# Side-chain changes in a minibinder against a DUF4259 protein

The target was a DUF4259 domain-containing protein from Actinomycetes, possibly a single domain of it.

Target sequence: MGAWDFGPFDNDSAADWCGDLQDAEPARRVELIRDTLTAVLHEGEYLDSHEGSAAVAAAAVIASQLPSGSPLTSAYAPDFLTGGGTLDIPADLPALALRALDRVAGDDSEWRDLWEDGLPKALTALQPVREALRSAAG

Starting minibinder, 87 residues: SNEILREAMELIAEAREAVKRGEERGFQKPMKEIYKRLKQTNDVEIIRIILKEAEEVMDQAKDEEDKKLLKVYVKRIQKLLEEKENQ

Computed backbone of the complex, before any changes:
């Protein structure tokens, strides 16, 4: 994970994934987001923190594109989004992202376990993301 | 069984070598496999032996990020031991 702060983009794994999203063809970006969220939901055993961190970043990206969300301001967020670009979020993605966040924040998760005493702050940083997603999932 | 101990010790050796070579996160896969093997036994002495070996792997790690991640895997084994002791 390689975290320097508690936000969804404040770790090496999230930043690398944002680079992958930036580099992807624009027409395939929503597919990449969906695949990232689906991957953590299909992990029945111990979830790696690089996959968990990518899913958290994907959830934050989705939230930023919703009326209930806020624009991304992190220097580590995808440049096309901080530069004013947008994504058309399919109606099912907010609910999928909420399920993925529950999986990443739950048991058998390296992302969860690596925070140790910092876990409450990491979970607090996700609350605006969860609230935006819940509003859109309806 | 003694087969679980032997397999877990082989995985410990893999993790130890990955730490020595400095392979980035190279110990992660064998540590996950160790946990899966230990879940298959109720022999708490096997779990105690492997826990001690895992702690030594963690102590050998010089990279702080490696120590931090190894500590997570050590704690997972500690929790498993506590659960098996309470059965």
């Amino acid at each position: 994970m390689g975290a320097w702060d508690f936000g969804p983009f404040d770790n090496d794994s999230a930043a690398d994934w944002c680079g992958d999203l930036q580099d992807a063809e624009p027409a395939r970006r929503v597919e990449l987001i969906r695949d990232t969220l689906t991957a953590v939901l299909h992990e029945g055993e111990y979830l790696d923190s690089h996959e968990g961190s990518a899913a958290v970043a994907a959830a934050a990206v989705i939230a930023s594109q919703l009326p209930s969300g806020s624009p991304l301001t992190s220097a580590y967020a995808p440049d096309f989004l901080t530069g004013g670009g947008t994504l058309d979020i399919p109606a099912d993605l907010p609910a999928l992202a909420l399920r993925a966040l529950d999986r990443v924040a739950g048991d058998d998760s390296e992302w969860r376990d690596l925070w140790e005493d910092g876990l409450p702050k990491a979970l607090t940083a996700l609350q605006p993301v969860r609230e935006a997603l819940r509003s859109a999932a309806g | 069984s003694n087969e679980i101990l032997r397999e877990a010790m082989e995985l410990i050796a893999e993790a130890r070598e990955a730490v020595k070579r400095g392979e980035e996160r190279g110990f992660q896969k064998p540590m996950k496999e160790i946990y899966k093997r230990l879940k298959q036994t109720n022999d708490v002495e096997i779990i105690r032996i492997i826990l001690k070996e895992a702690e030594e792997v963690m102590d050998q790690a010089k990279d702080e990020e490696d120590k931090k991640l190894l500590k997570v895997y050590v704690k997972r084994i500690q929790k498993l031991l506590e659960e098996k002791e309470n059965q």

The site was acidic, with target E45, D48, D108, E110, D113 and E116 lying around the aromatic Y46 and nonpolar L114. The binder faced it with helices 2 and 4. All structures and binding outcomes here came from computation, and none was measured.

## 1. V72→A

The V72→A variant was predicted to bind far more weakly than the starting design, which remained the lead. Binder V72, on helix 4, had rested against target D113 and L114, and with alanine no reliable complex emerged. Removing two methyl groups probably left that patch underfilled.

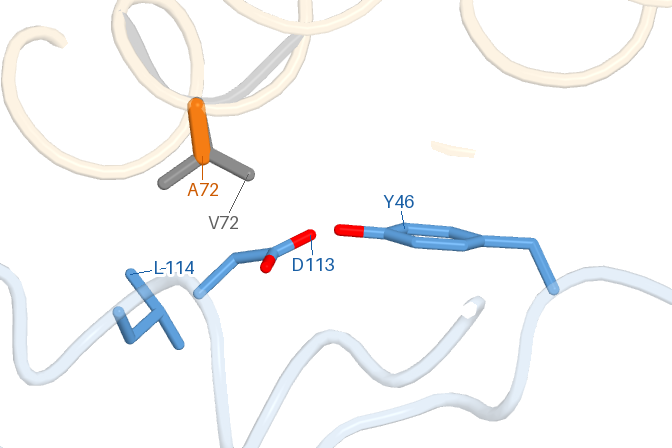
V72→A overlaid on the earlier pose near target Y46, D113 and L114, with the old side chain gray, the new one orange and target residues blue. Throughout, dashed lines are the polar contacts of just the one model drawn; the text goes by what most predictions agree on, which may be fewer bonds.

## 2. N2→S/Y35→M

Predicted binding after N2→S/Y35→M was far worse than the current lead's, and both changes were dropped. Neither binder N2 (helix 1) nor Y35 (helix 2) had touched the target consistently, so contacts did not explain why the variant lacked a credible pose.

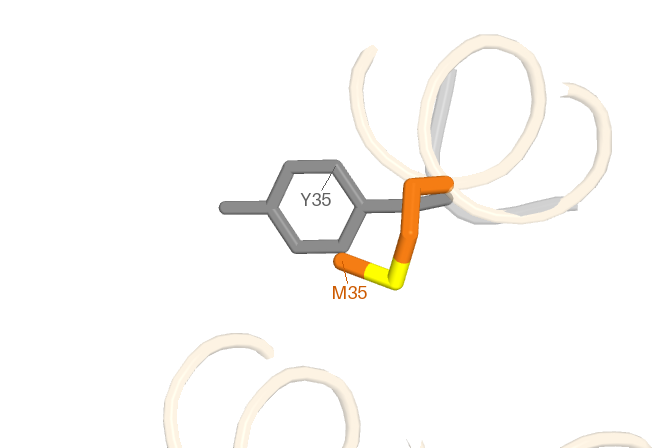
Y35→M overlaid on the earlier pose, with no target residue close enough to draw.

## 3. K71→R

The K71→R variant was expected to bind more tightly, and became the current lead. On binder helix 4, arginine kept the salt bridge that lysine had made with target E116. Its broad guanidinium group can engage both oxygens of a carboxylate, which may have improved the pairing.

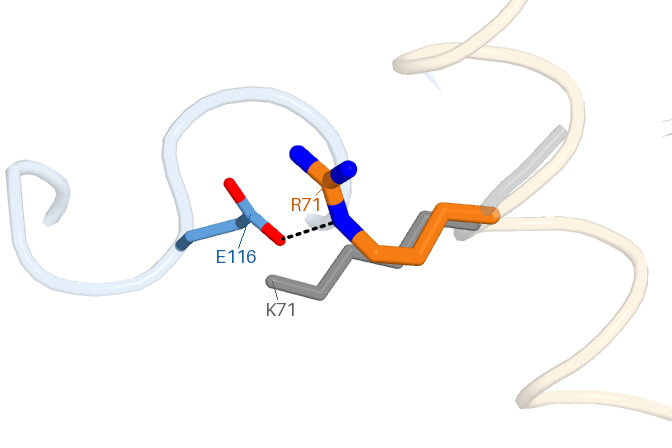
K71→R beside target E116.

## 4. K29→Q/L69→F

With K29→Q/L69→F, the complex was predicted to form far more readily, and both changes were carried forward. Binder position 29, on helix 2, made no lasting contact before or after. On helix 4, F69 lay against target E110 and L114 as leucine had, perhaps covering them more fully, though neither change was tested alone. The gain came despite binder R25 losing contact with target H50 and binder Q28 losing a hydrogen bond to target D48.

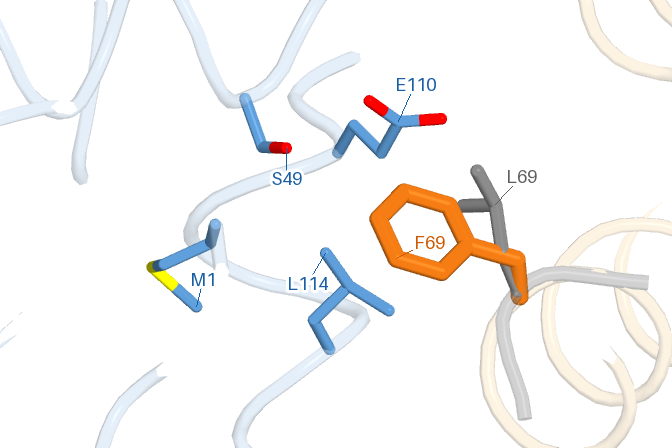
L69→F among target M1, S49, E110 and L114.

## 5. Y73→Q

Given Y73→Q, modelled binding dropped, and the current lead stood. Binder Y73, on helix 4, had packed against target Y46 and hydrogen-bonded to E110; the shorter glutamine only grazed them. Binder K32 gained a salt bridge to E110, but binder Q28, K36 and R76 lost contacts with target E110, E45 and D108, respectively. The tyrosine seemed to steady its neighbours too.

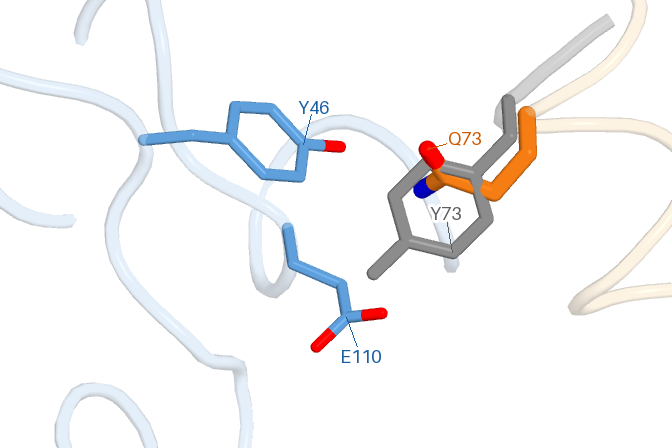
Y73→Q beside target Y46 and E110.

## 6. E24→K

The E24→K variant was computed to bind more weakly than the current lead and was discarded. This binder loop position made no regular target contact with either residue. Packing by binder K32 and Y73 on target Y46, and by binder K36 on target E45, disappeared for no evident reason. Extra positive charge was not automatically useful against this acidic target.

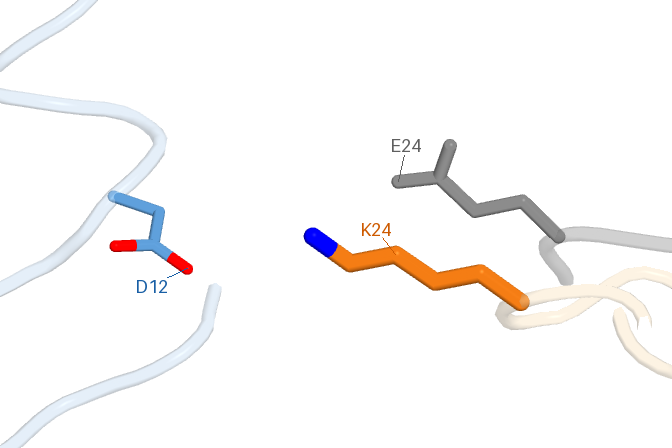
E24→K with target D12.

## 7. R76→Y

After R76→Y, predicted binding was far worse, so arginine stayed. Binder R76, on helix 4, had lain against target Y46 and formed a salt bridge with D108. The variant could not be placed with confidence. A rigid, neutral ring probably could not replace a flexible, positive side chain here.

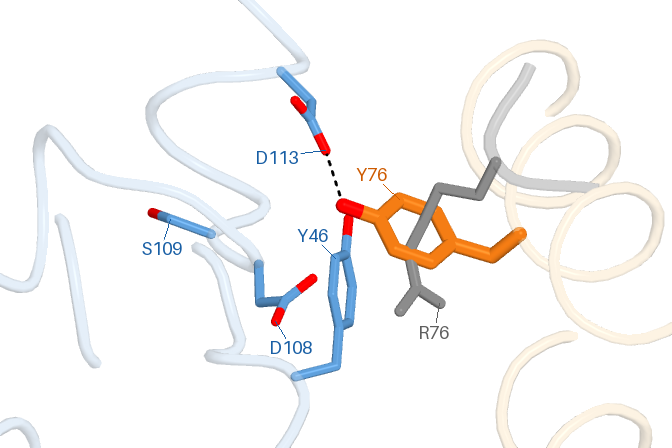
R76→Y near target Y46, D108, S109 and D113.

## 8. Q28→F/R76→I

The Q28→F/R76→I variant was expected to bind far more weakly than the current lead and was set aside. No dependable pose was found. Nonpolar replacements could supply neither the hydrogen bond from binder Q28 (helix 2) to target E110 nor the salt bridge from binder R76 to target D108. Either loss could have mattered.

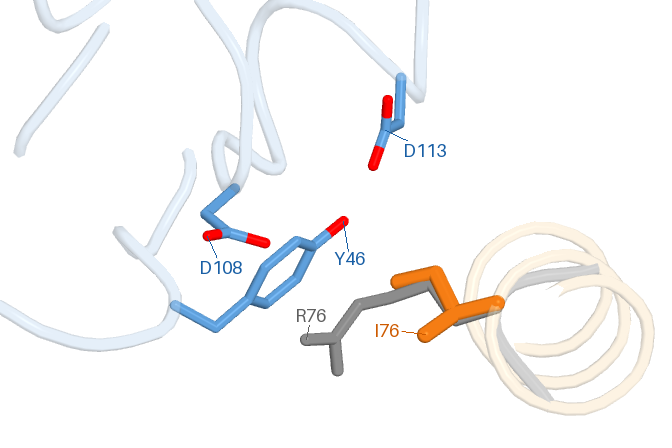
R76→I overlaid on the earlier pose near target Y46, D108 and D113.

## 9. K68→R/Y73→F/K75→R/R76→I

With K68→R/Y73→F/K75→R/R76→I, the complex was predicted to form far less readily, and nothing was kept. The variant had no convincing docked arrangement. On binder helix 4, K68 had touched target L114 and K75 had paired with target E116; both swaps preserved charge. The other two removed Y73's hydroxyl and R76's charge, making them plausible but unproven causes.

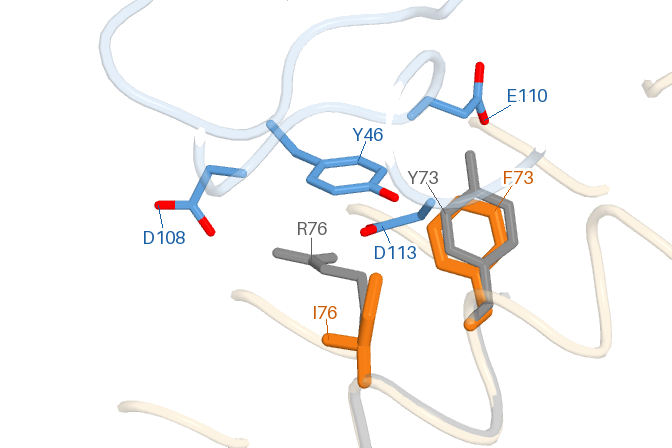
R76→I and Y73→F overlaid on the earlier pose near target Y46, D108, E110 and D113.

## 10. K32→D

Given K32→D, computed binding fell sharply, leaving the current lead in place. Binder K32, on helix 2, had packed against target Y46 and formed a salt bridge with D48. No reliable complex remained with aspartate, which was probably too short for that packing and repelled by D48.

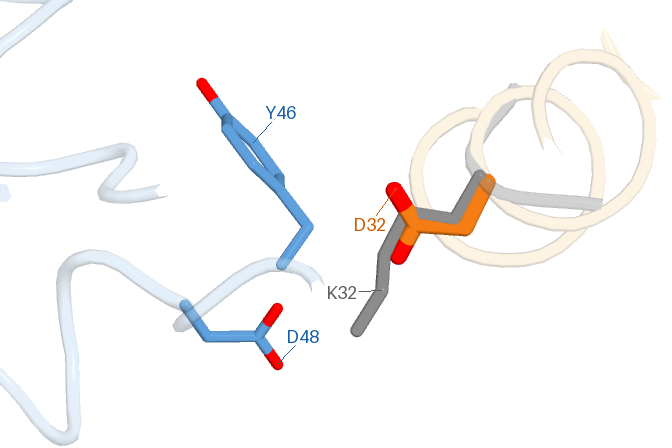
K32→D overlaid on the earlier pose beside target Y46 and D48.

## 11. K36→M/Y73→E

The K36→M/Y73→E variant was predicted to bind more weakly than the current lead and was not retained. Methionine on binder helix 2 gave up K36's packing and salt bridge with target E45. Binder E73 replaced tyrosine's contacts with a negative charge close to target E110, a likely repulsion. Binder K32 traded packing on target Y46 for a bridge to E110, and binder R76 lost its bridge to target D108.

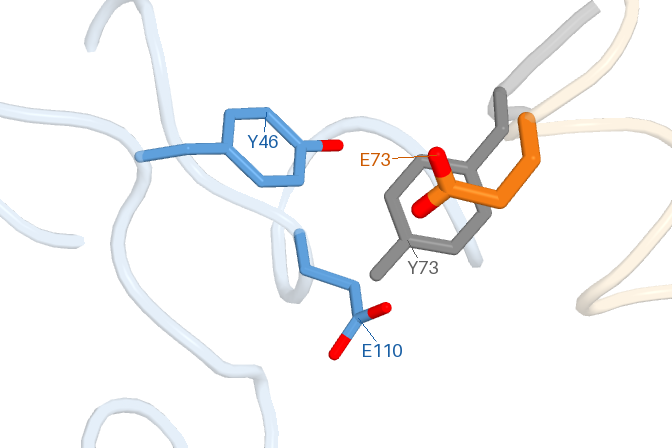
Y73→E beside target Y46 and E110.

## 12. V44→P/M58→K/Q60→L/F69→Y

Predicted binding after V44→P/M58→K/Q60→L/F69→Y was better, and this variant became the current lead. The first three positions, on binder helix 3, had no persistent target contacts before or after. Binder Y69 kept the packing on target E110 and L114 and added hydrogen bonds to S49 and the M1 backbone. Its hydroxyl offered a plausible explanation, although that change was not isolated. Binder K32 also gained a salt bridge to target E110, while binder Y73 stopped packing on target Y46.

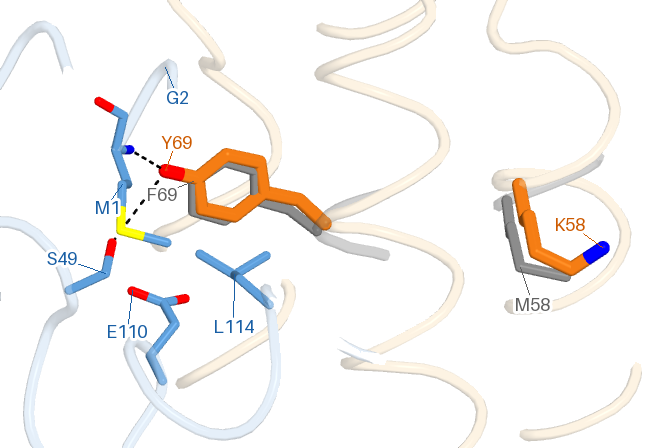
F69→Y and M58→K, with target M1, G2, S49, E110 and L114.

## 13. K32→H/Y69→P/R71→Y/R76→W

The K32→H/Y69→P/R71→Y/R76→W variant was expected to bind far more weakly, so the current lead held. No trustworthy pose emerged. The changes removed the binder charges serving target D48 and E110 (K32) and E116 (R71), and replaced R76 against target Y46 with a bulky ring. Proline also eliminated Y69's hydrogen-bonding group and may have distorted helix 4. These effects could not be separated.

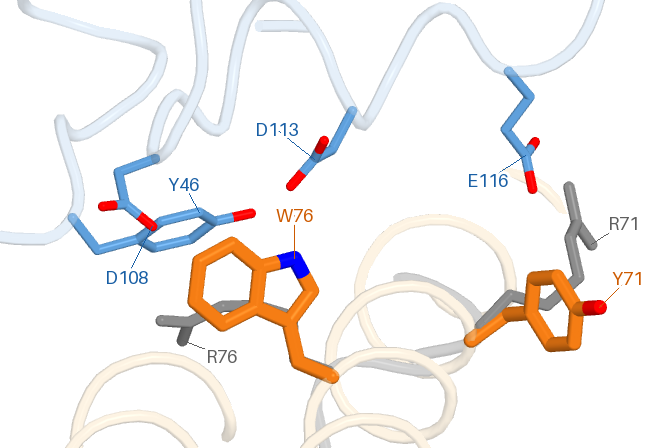
R76→W and R71→Y overlaid on the earlier pose near target Y46, D108, D113 and E116.

## 14. K32→H/Y69→R/V72→I/K75→L

With K32→H/Y69→R/V72→I/K75→L, the complex was predicted to form far less readily, and all four were dropped. The binder's placement became uncertain. Its K75 had by now only brushed target E116, so the other changes seemed likelier causes. Histidine is shorter than K32 and mostly neutral, arginine lacks Y69's ring, and isoleucine may have crowded target D113 and L114.

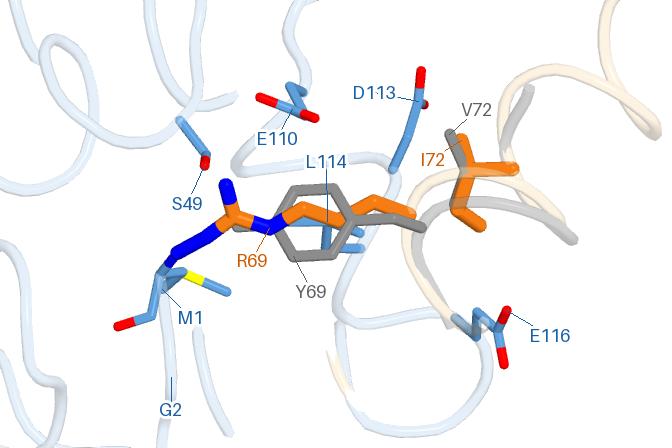
Y69→R and V72→I among target M1, G2, S49, E110, D113, L114 and E116.

## 15. Q40→K

Given Q40→K, modelled binding stayed about level, and the current lead was kept. Neither side chain at this position on binder helix 2 engaged the target steadily, so the added charge apparently found no partner.

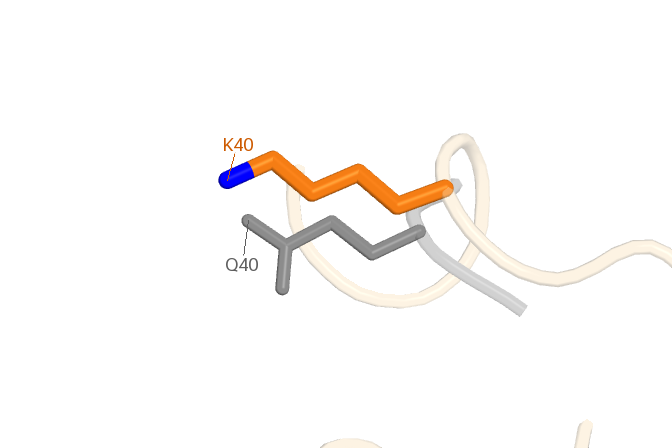
Q40→K, with no target residue close enough to draw.

## 16. Y73→Q

The Y73→Q variant was computed to bind far more weakly than the current lead and was discarded. Binder Y73's hydrogen bond to target E110 gave way to faint contact with Y46 and E110. Binder K68 gained a hydrogen bond to the target L114 backbone, but binder K32 lost its bridge to E110. In trial 5 the same change had created that bridge, which may explain the heavier cost here.

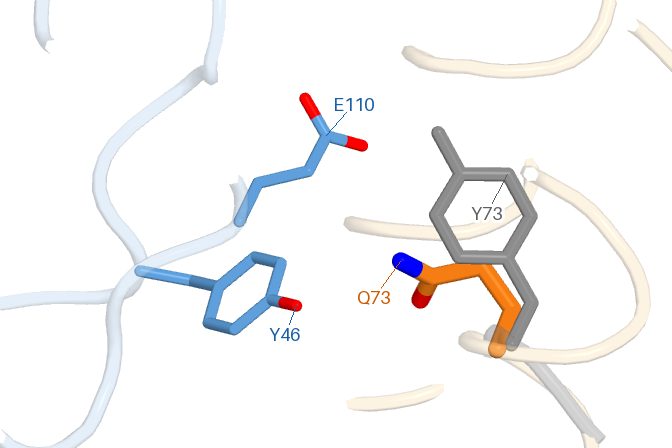
Y73→Q beside target Y46 and E110.

## What the predictions favored

The best design came from trial 12 and carried K29→Q/V44→P/M58→K/Q60→L/L69→Y/K71→R. It had a confidently modelled interface and was predicted to bind far better than the start.

Final sequence: SNEILREAMELIAEAREAVKRGEERGFQQPMKEIYKRLKQTNDPEIIRIILKEAEEVKDLAKDEEDKKYLRVYVKRIQKLLEEKENQ

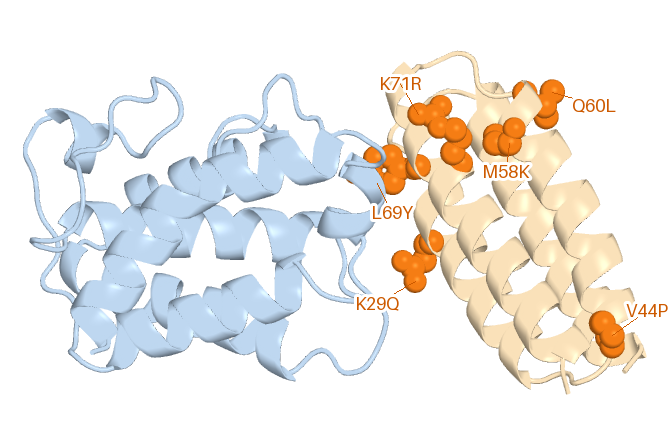
The final complex, with the target pale blue, the binder pale orange and side chains differing from the start as orange spheres.

On binder helix 4, the predictions favored an aromatic at 69 over target E110 and L114, with tyrosine also reaching M1 and S49. They preferred valine to alanine at 72, against target D113 and L114, and tyrosine at 73, hydrogen-bonded to E110. Arginine suited 71, opposite target E116, and 76, against target Y46. Binder K68 touched target L114, and binder E65 hydrogen-bonded to the target G2 backbone.

On binder helix 2, the predictions favored a long, positive side chain at 32, lying on target Y46 and bridging D48 and E110. Binder Q28 supplied another hydrogen bond to E110.

They argued against shrinking binder V72, replacing R76 with neutral residues, removing Y73's ring or hydroxyl, and placing acids at 32 or 73, though some of those changes were only tried in combination. Positive charge appeared most useful where it met a particular target carboxylate; adding it alone at binder 24 or 40 brought no predicted gain.